User: The target is bacterial UDP-3-O-(3-hydroxymyristoyl)glucosamine N-acyltransferase.

Target sequence: MAGLIIFGAGPFAQLVCRYATNDLGIQVHAFTVDESYLPEGISELDGIPLLGWQTVRNRFTPTDVMLFVAVGYRSMPGRASVYRAIKQCGYPLANLMHPAAWIATDAVIGDNVIVMPGAVIETGVKLGSNNVVWSNATLCHDSNIGDHNFIAANATLGGNVTIGARNFIGFSAVVMQGRRIGDDTLIGAQSMVNRDTEDLCVYVGVPARRLRTLDPATAVTVSDPV

Starting minibinder: MEINIELLIKMALAIAAFAIRNLLQRFRSQGNADLKAEVTKDGDNVKIKIKITSKNPKVARSQARQIKKAIQKIAKESKKAKKKR

Here is the predicted structure of the unmutated complex.
């Protein structure tokens, strides 16, 4: 069976590896990062080799493996940037769909998407590339989600919702039916969005209201893990 | 009822294997039929074998039709992606 190479070495990349190997039965050949990011004294993560990106390109051709770009949510523009750079290198990018997810057969999904256990993607949904749909998140019918979003655990997008790009939708947040989330926007955990949002903003609360605007240069950044 | 689908598609083995895995996961999650697949290299092509088993013949035939159509769409989209590289 064809194997996977994971671009990334952080906690998200390691979690992706565990799901791929344990739950999907996919062989993971290596983790990889740019050579300048290789940590000293570390050649493996969870028993899987950690290789520089150039070494991977020398050992594996685009017909031999698929890649998954596993950049977490620390910087949403960073997620997009790394995805684009790696996509241009010619390797096919995998979708990783957990066996415990429910995904409508007519849903349209891009590449480099991971769908976690318990997630639901309903009929008529269009989901772009480089999206994370975390555990128990629900994307209700006919919603249209762009690229590079991180949809955290148990979030619910109502029917006919539109989500732009590079958004972080917080844990257990609700986006009401028919609402539109722009680009580069953070929806706080447990918030209920009952109005369309602006771009480059943080929305929190029940009902959610704009808490602040974001600097366009950095856009959505989420704190280091606590 | 058991229905066997066999298709020969021009596609890289890695792409086909992942695509078929993901496709069948969606159909399996609906609980209507038992689905098993093999994806093997056959020269410049891949051979895709799918076994569909259901107690209900209408379900088996419907799933076979939908799965065959979906694989053909995947093959068509793969050709478009190659041309854009």
């Amino acid at each position: 069976m064809a194997g996977l190479i994971i671009f990334g070495a952080g906690p998200f990349a390691q979690l992706v590896c565990r799901y791929a190997t344990n739950d999907l039965g996919i062989q993971v050949h290596a983790f990889t990062v740019d050579e300048s990011y290789l940590p000293e004294g570390i050649s493996e993560l969870d028993g899987i080799p950690l290789l520089g990106w150039q070494t991977v390109r020398n050992r594996f051709t685009p017909t031999d493996v698929m890649l998954f770009v596993a950049v977490g949510y620390r910087s949403m523009p960073g997620r997009a940037s790394v995805y684009r750079a790696i996509k241009q290198c010619g390797y096919p990018l995998a979708n990783l769909m957990h066996p415990a997810a429910w995904i409508a057969t007519d849903a349209v999904i891009g590449d480099n998407v991971i769908v976690m256990p318990g997630a639901v993607i309903e009929t008529g949904v269009k989901l772009g590339s480089n999206n994370v749909v975390w555990s128990n998140a629900t994307l209700c019918h006919d919603s249209n989600i762009g690229d590079h979003n991180f949809i955290a655990a148990n979030a619910t997008l109502g029917g006919n919702v539109t989500i732009g790009a590079r958004n972080f939708i917080g844990f257990s947040a609700v986006v009401m039916q028919g609402r539109r989330i722009g680009d580069d926007t953070l929806i706080g955990a447990q918030s209920m969005v009952n109005r369309d949002t602006e771009d480059l903003c943080v929305y929190v609360g029940v009902p959610a209201r704009r808490l602040r605007t974001l600097d366009p240069a950095t856009a959505v950044t989420v704190s280091d893990p606590v | 009822m058991e229905i066997n689908i066999e298709l020969l598609i021009k596609m890289a083995l890695a792409i086909a294997a992942f695509a078929i895995r993901n496709l069948l996961q969606r159909f399996r999650s609906q609980g209507n039929a038992d689905l098993k697949a093999e994806v093997t290299k056959d020269g410049d092509n891949v051979k895709i074998k799918i076994k569909i088993t259901s107690k209900n013949p209408k379900v088996a035939r419907s799933q076979a039709r939908q799965i065959k159509k979906a694989i053909q769409k995947i093959a068509k989209e793969s050709k478009k992606a190659k041309k854009k590289r």

Model: All structures and changes in binding discussed here are computed predictions, with no measurement to confirm them.

User: The first step edits the binder with Arg21→Phe/Asn22→Tyr/Gln25→Tyr. What happens?

Model: These first-helix residues hydrogen-bond to the target backbone at Leu24, Asn95 and His98, respectively. Predicted binding is greatly reduced, and no reliable bound structure emerges. The bulky rings probably cannot replace those polar contacts.

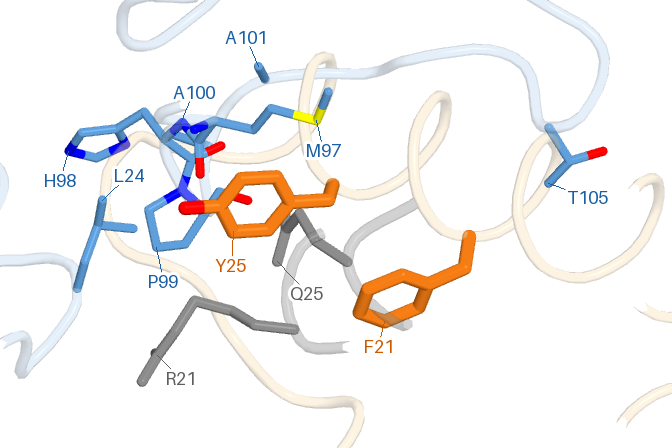
Gln25→Tyr and Arg21→Phe overlaid on the parent pose, with old side chains gray, new ones orange, and target residues including Leu24 and His98 blue. The close-ups each come from a single predicted structure, whose polar contacts are dashed; a bond that most other predictions lack is treated as absent in the text.

User: What about Arg26→Tyr/Ser29→Thr/Arg85→His?

Model: Arg26 lies against target Ile103 and Thr105 and bonds to the Ala107 backbone. Ser29 meets target Trp102, and Arg85 bonds to the target's Gly90 backbone. The variant is predicted to bind far worse. Its placement is uncertain, but losing the arginines' long reach may matter.

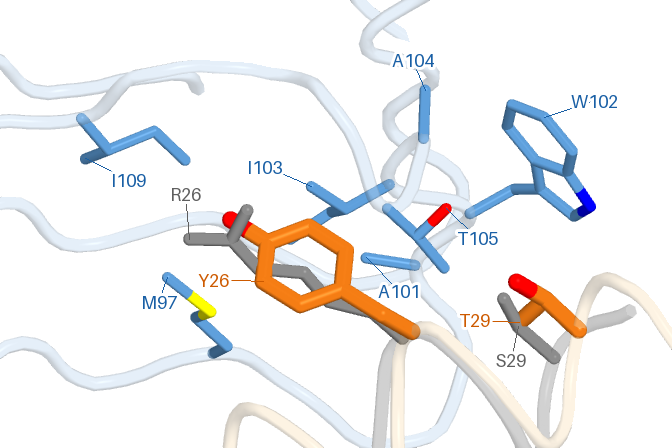
Arg26→Tyr and Ser29→Thr overlaid near target Trp102, Ile103 and Thr105.

User: And Arg21→Val/Arg26→Leu/Phe27→Ser/Ser29→Lys?

Model: Both arginines bond to the target backbone, while Phe27 and Ser29 touch target Thr105 and Trp102. The modelled interface deteriorates sharply, leaving no trustworthy contacts to inspect. Valine and leucine side chains cannot donate hydrogen bonds, which may contribute.

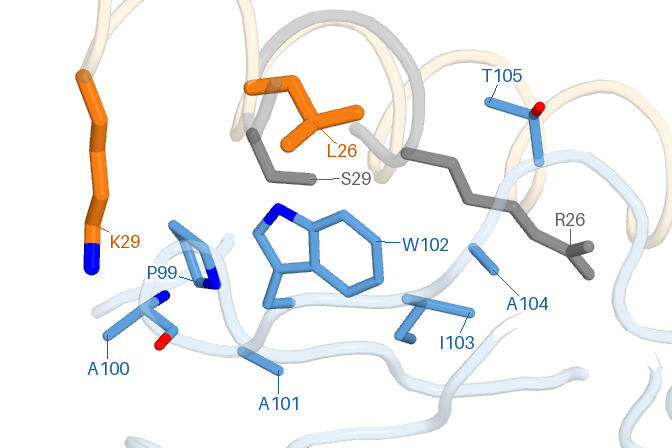
Arg26→Leu and Ser29→Lys overlaid near target Trp102 and Thr105.

User: How does Ala14→Tyr/Arg26→Gly/Ser29→Ile fare?

Model: Ala14, early in the first helix, touches target Val65; the other two hold the target loop around Trp102 and Ile103. This design is predicted to bind much more weakly, with no dependable pose. Tyrosine might crowd its site, while glycine removes a side chain and may loosen the helix.

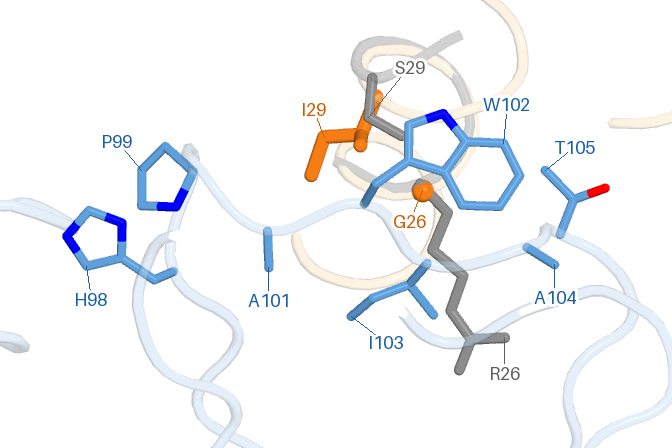
Ser29→Ile and Arg26→Gly overlaid near target Trp102 and Ile103.

User: What does Gln25→Leu/Arg26→Lys do?

Model: Gln25 touches target Pro99 and bonds to the His98 backbone; Arg26 contacts target Ile103, Thr105 and Ala107. Predicted binding is reduced. Lys26 keeps those partners, while Leu25 rests against target Met97 and Pro99 without the hydrogen bond. That loss, or lysine's less extensive bonding group, could be responsible.

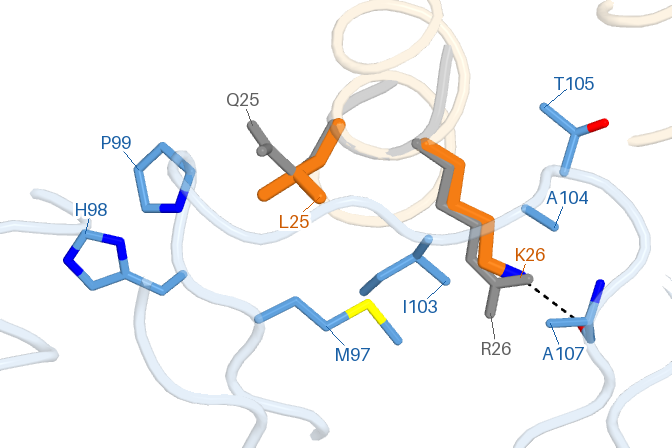
Arg26→Lys and Gln25→Leu beside target Met97, Pro99 and Ala107.

User: And Ala14→Asp/Phe18→Leu?

Model: Ala14 touches target Val65, and Phe18 sits among target Gly3, Leu4, Ile26, Met66 and Ala94. The modelled interface deteriorates greatly, and the binder cannot be placed reliably. Leucine may underfill this nonpolar patch, and aspartate may be unwelcome near target Asp64.

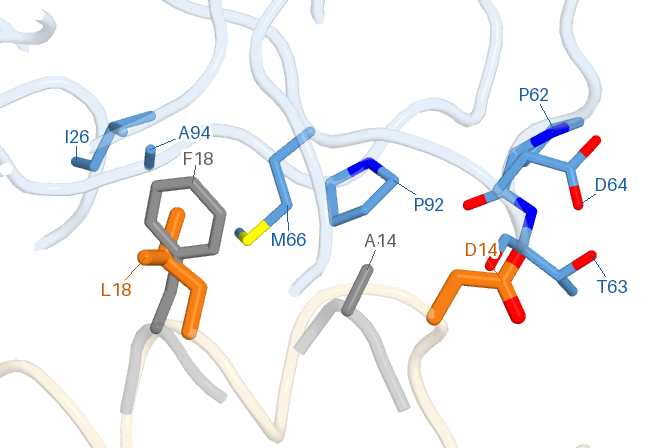
Phe18→Leu and Ala14→Asp overlaid near target Ile26, Asp64 and Met66.

User: What about Asn22→Ala/Gln25→Val/Arg26→Trp/Ser29→Phe?

Model: All four original residues form hydrogen bonds along the target stretch from Asn95 to Ala107. The variant is predicted to bind far worse. No clear arrangement emerges, though hydrophobic replacements plausibly suit this exposed backbone poorly.

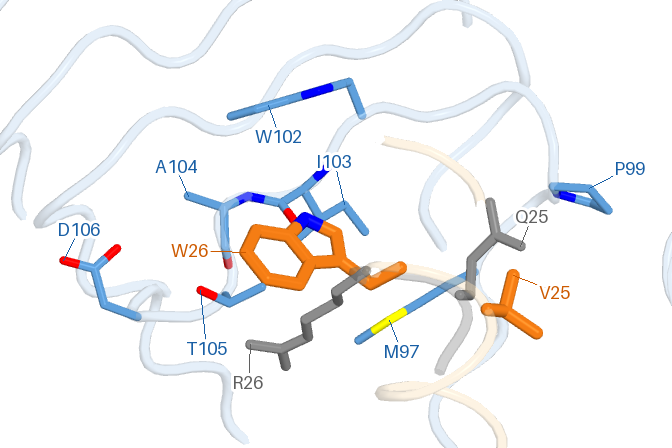
Arg26→Trp and Gln25→Val overlaid near target Pro99, Ile103 and Thr105.

User: And Ile15→Leu/Phe18→Val/Arg85→Tyr?

Model: Ile15 touches target Pro92, Phe18 fills the nonpolar patch, and Arg85 bonds to target Gly90. Predicted binding is sharply reduced, so the starting design remains the parent sequence. The new contacts are uncertain; shrinking Phe18 is again a suspect, but is not isolated.

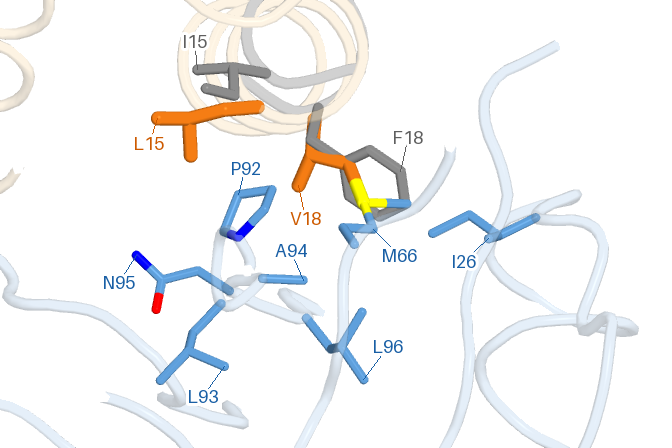
Phe18→Val and Ile15→Leu near target Ile26, Met66 and Pro92.

User: What follows from Val59→Lys/Gln66→Arg/Ala81→Phe/Arg85→Gln?

Model: The first three sit in the second helix without persistent target contacts, while Arg85 has its bond to target Gly90. The modelled interface improves, and this becomes the parent sequence. Phe81 lies against target Tyr91 and Pro92, and Arg66 hydrogen-bonds to target Thr105; Lys59 and Gln85 have no lasting partner. Binder Arg26 and Gln30 also gain bonds to the target backbone at Ala104 and Ile103. Recruiting the second helix probably helps, though no single edit can take the credit.

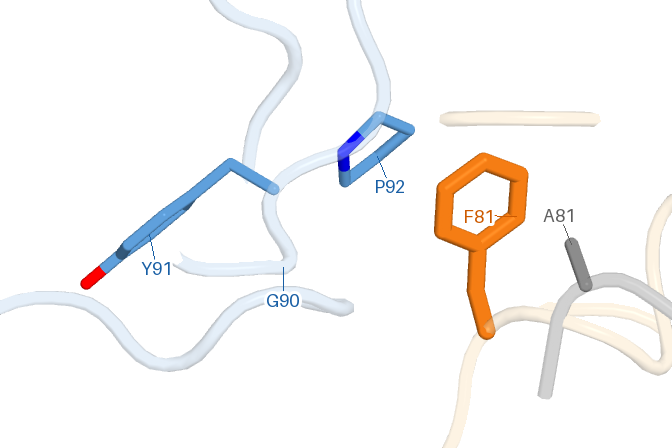
Ala81→Phe beside target Gly90, Tyr91 and Pro92, with the old binder overlaid on the new pose.

User: How about Ala14→Val/Ser29→Asn?

Model: Ala14 touches target Val65, while Ser29 lies against target Trp102 and bonds to it through its own backbone. The design is predicted to bind more tightly, and both edits carry forward. Val14 reaches target Ala2 and Asp64 as well as Val65. Asn29 keeps the Trp102 contacts and adds a bond to the target's Ala101 backbone. These modest enlargements seem to improve the fit, outweighing losses such as Gln30's bond to target Ile103.

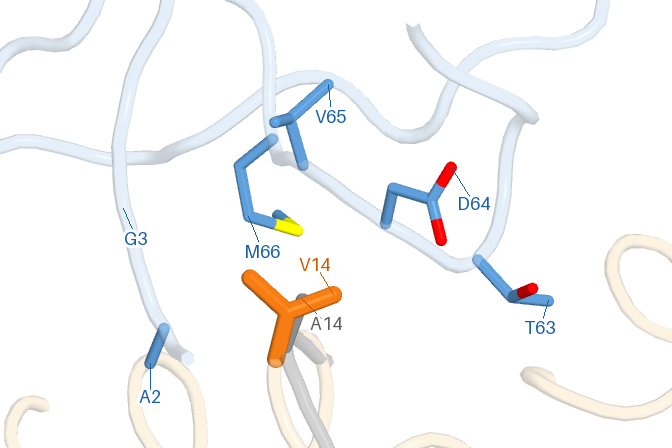
Ala14→Val beside target Ala2, Asp64 and Val65.

User: And Ala12→Pro/Ala19→Asn/Asn32→Leu?

Model: Ala12, in a loop, touches target Thr63; helical Ala19 and loop residue Asn32 have no regular partner. Predicted binding is improved, giving a new parent sequence. Pro12 still touches Thr63, Asn19 only grazes target Met66, and Leu32 remains unengaged. The contacts do not explain the gain, although proline might stiffen the loop.

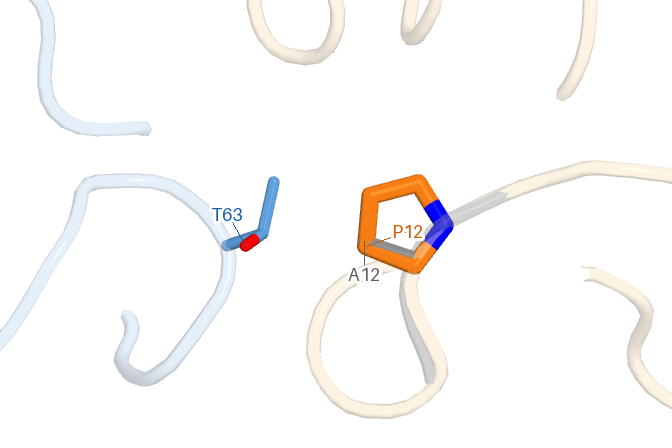
Ala12→Pro beside target Thr63.

User: What does Phe27→Tyr/Asp34→Glu do?

Model: Phe27 rests on target Thr105, and Asp34, in a strand, makes no sustained contact. Predicted binding is essentially unchanged, so the parent sequence stays. Tyr27 keeps the contact, suggesting either ring serves, and Glu34 gains none. Binder Arg26 gains a hydrogen bond to target Thr105 as Arg66 loses one.

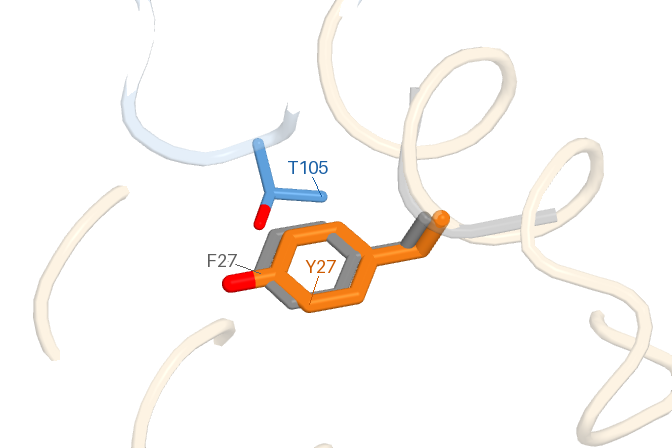
Phe27→Tyr beside target Thr105.

User: What about Ile15→Lys/Arg26→Lys/Arg66→Tyr/Gln85→Leu?

Model: Ile15 touches target Pro92, Arg26 bonds to target Ala104 and Ala107, Arg66 bonds to target Thr105, and Gln85 brushes target Thr61. The variant is predicted to bind much more weakly. Lys15 shifts to target Met66, Lys26 loses the Ala104 bond, and Tyr66 and Leu85 have no stable contacts. Binder Phe81 also loses target Gly90 and Tyr91. Weakening both ends of the interface is the likely cause.

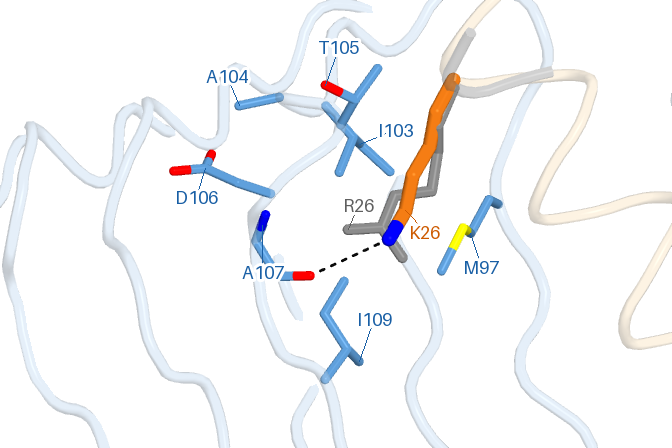
Arg26→Lys beside target Ile103, Ala104, Thr105 and Ala107.

User: And Pro12→Leu/Asn29→Ile/Gln85→His?

Model: Pro12 touches target Thr63, Asn29 holds target Ala101 and Trp102, and Gln85 skims target Thr61. The modelled interface deteriorates severely, with no credible pose. Isoleucine cannot make asparagine's side-chain hydrogen bond, and losing proline may also contribute.

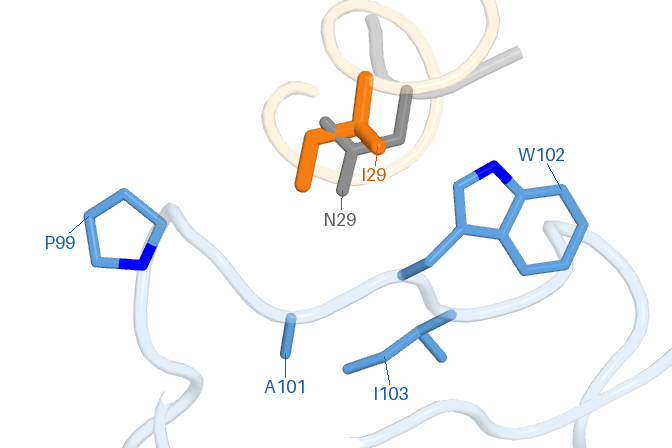
Asn29→Ile near target Ala101 and Trp102.

User: How does Phe18→Tyr/Arg26→Ser/Lys84→Tyr/Gln85→Glu fare?

Model: Phe18 occupies the nonpolar patch, Arg26 grips the target loop from Ile103 to Ala107, and Lys84 and Gln85 lightly touch target Pro62 and Thr61. Predicted binding is greatly reduced. Tyr18 adds bonds to the target backbone at Gly3 and Leu4, Tyr84 meets target Pro62 and Gly90, and Glu85 grazes target Thr63. Ser26, however, keeps only target Thr105. Losing arginine's bonds, perhaps along with the cost of burying a hydroxyl, may outweigh the additions.

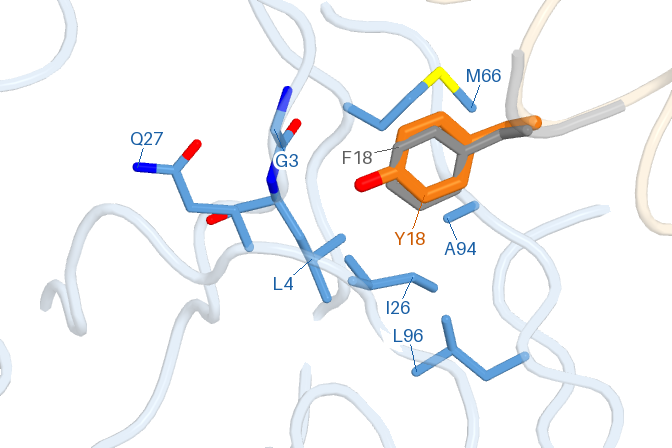
Phe18→Tyr among target Gly3, Leu4, Ile26 and Met66.

User: Which design comes out best, and what does this target want?

Model: The best combines Ala12→Pro/Ala14→Val/Ala19→Asn/Ser29→Asn/Asn32→Leu/Val59→Lys/Gln66→Arg/Ala81→Phe/Arg85→Gln. It is predicted to bind far better than the start, with a confidently modelled interface.

Final sequence: MEINIELLIKMPLVIAAFNIRNLLQRFRNQGLADLKAEVTKDGDNVKIKIKITSKNPKKARSQARRIKKAIQKIAKESKKFKKKQ

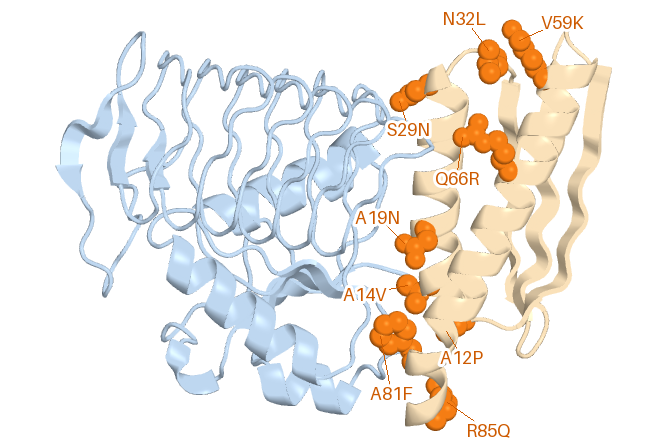
The final complex, with the target pale blue, the binder pale orange and changed side chains as orange spheres.

The predictions favor a first helix with a nonpolar section followed by a polar one. Binder Phe18 fills the patch around target Ile26 and Met66, supported by hydrophobic Val14 and Ile15. Binder Arg21, Asn22, Arg26 and Asn29 then offer hydrogen-bonding side chains to the target backbone, while either phenylalanine or tyrosine suits position 27. On the second helix, they favor aromatic Phe81 against target Tyr91 and Pro92, and a long donor, Arg66, reaching target Thr105.

They disfavor designs that shrink Phe18, replace Arg26, put charges at binder positions 14 or 15, or trade the backbone-binding residues for hydrophobic ones. Because every step combines edits, these preferences for individual positions remain inferences.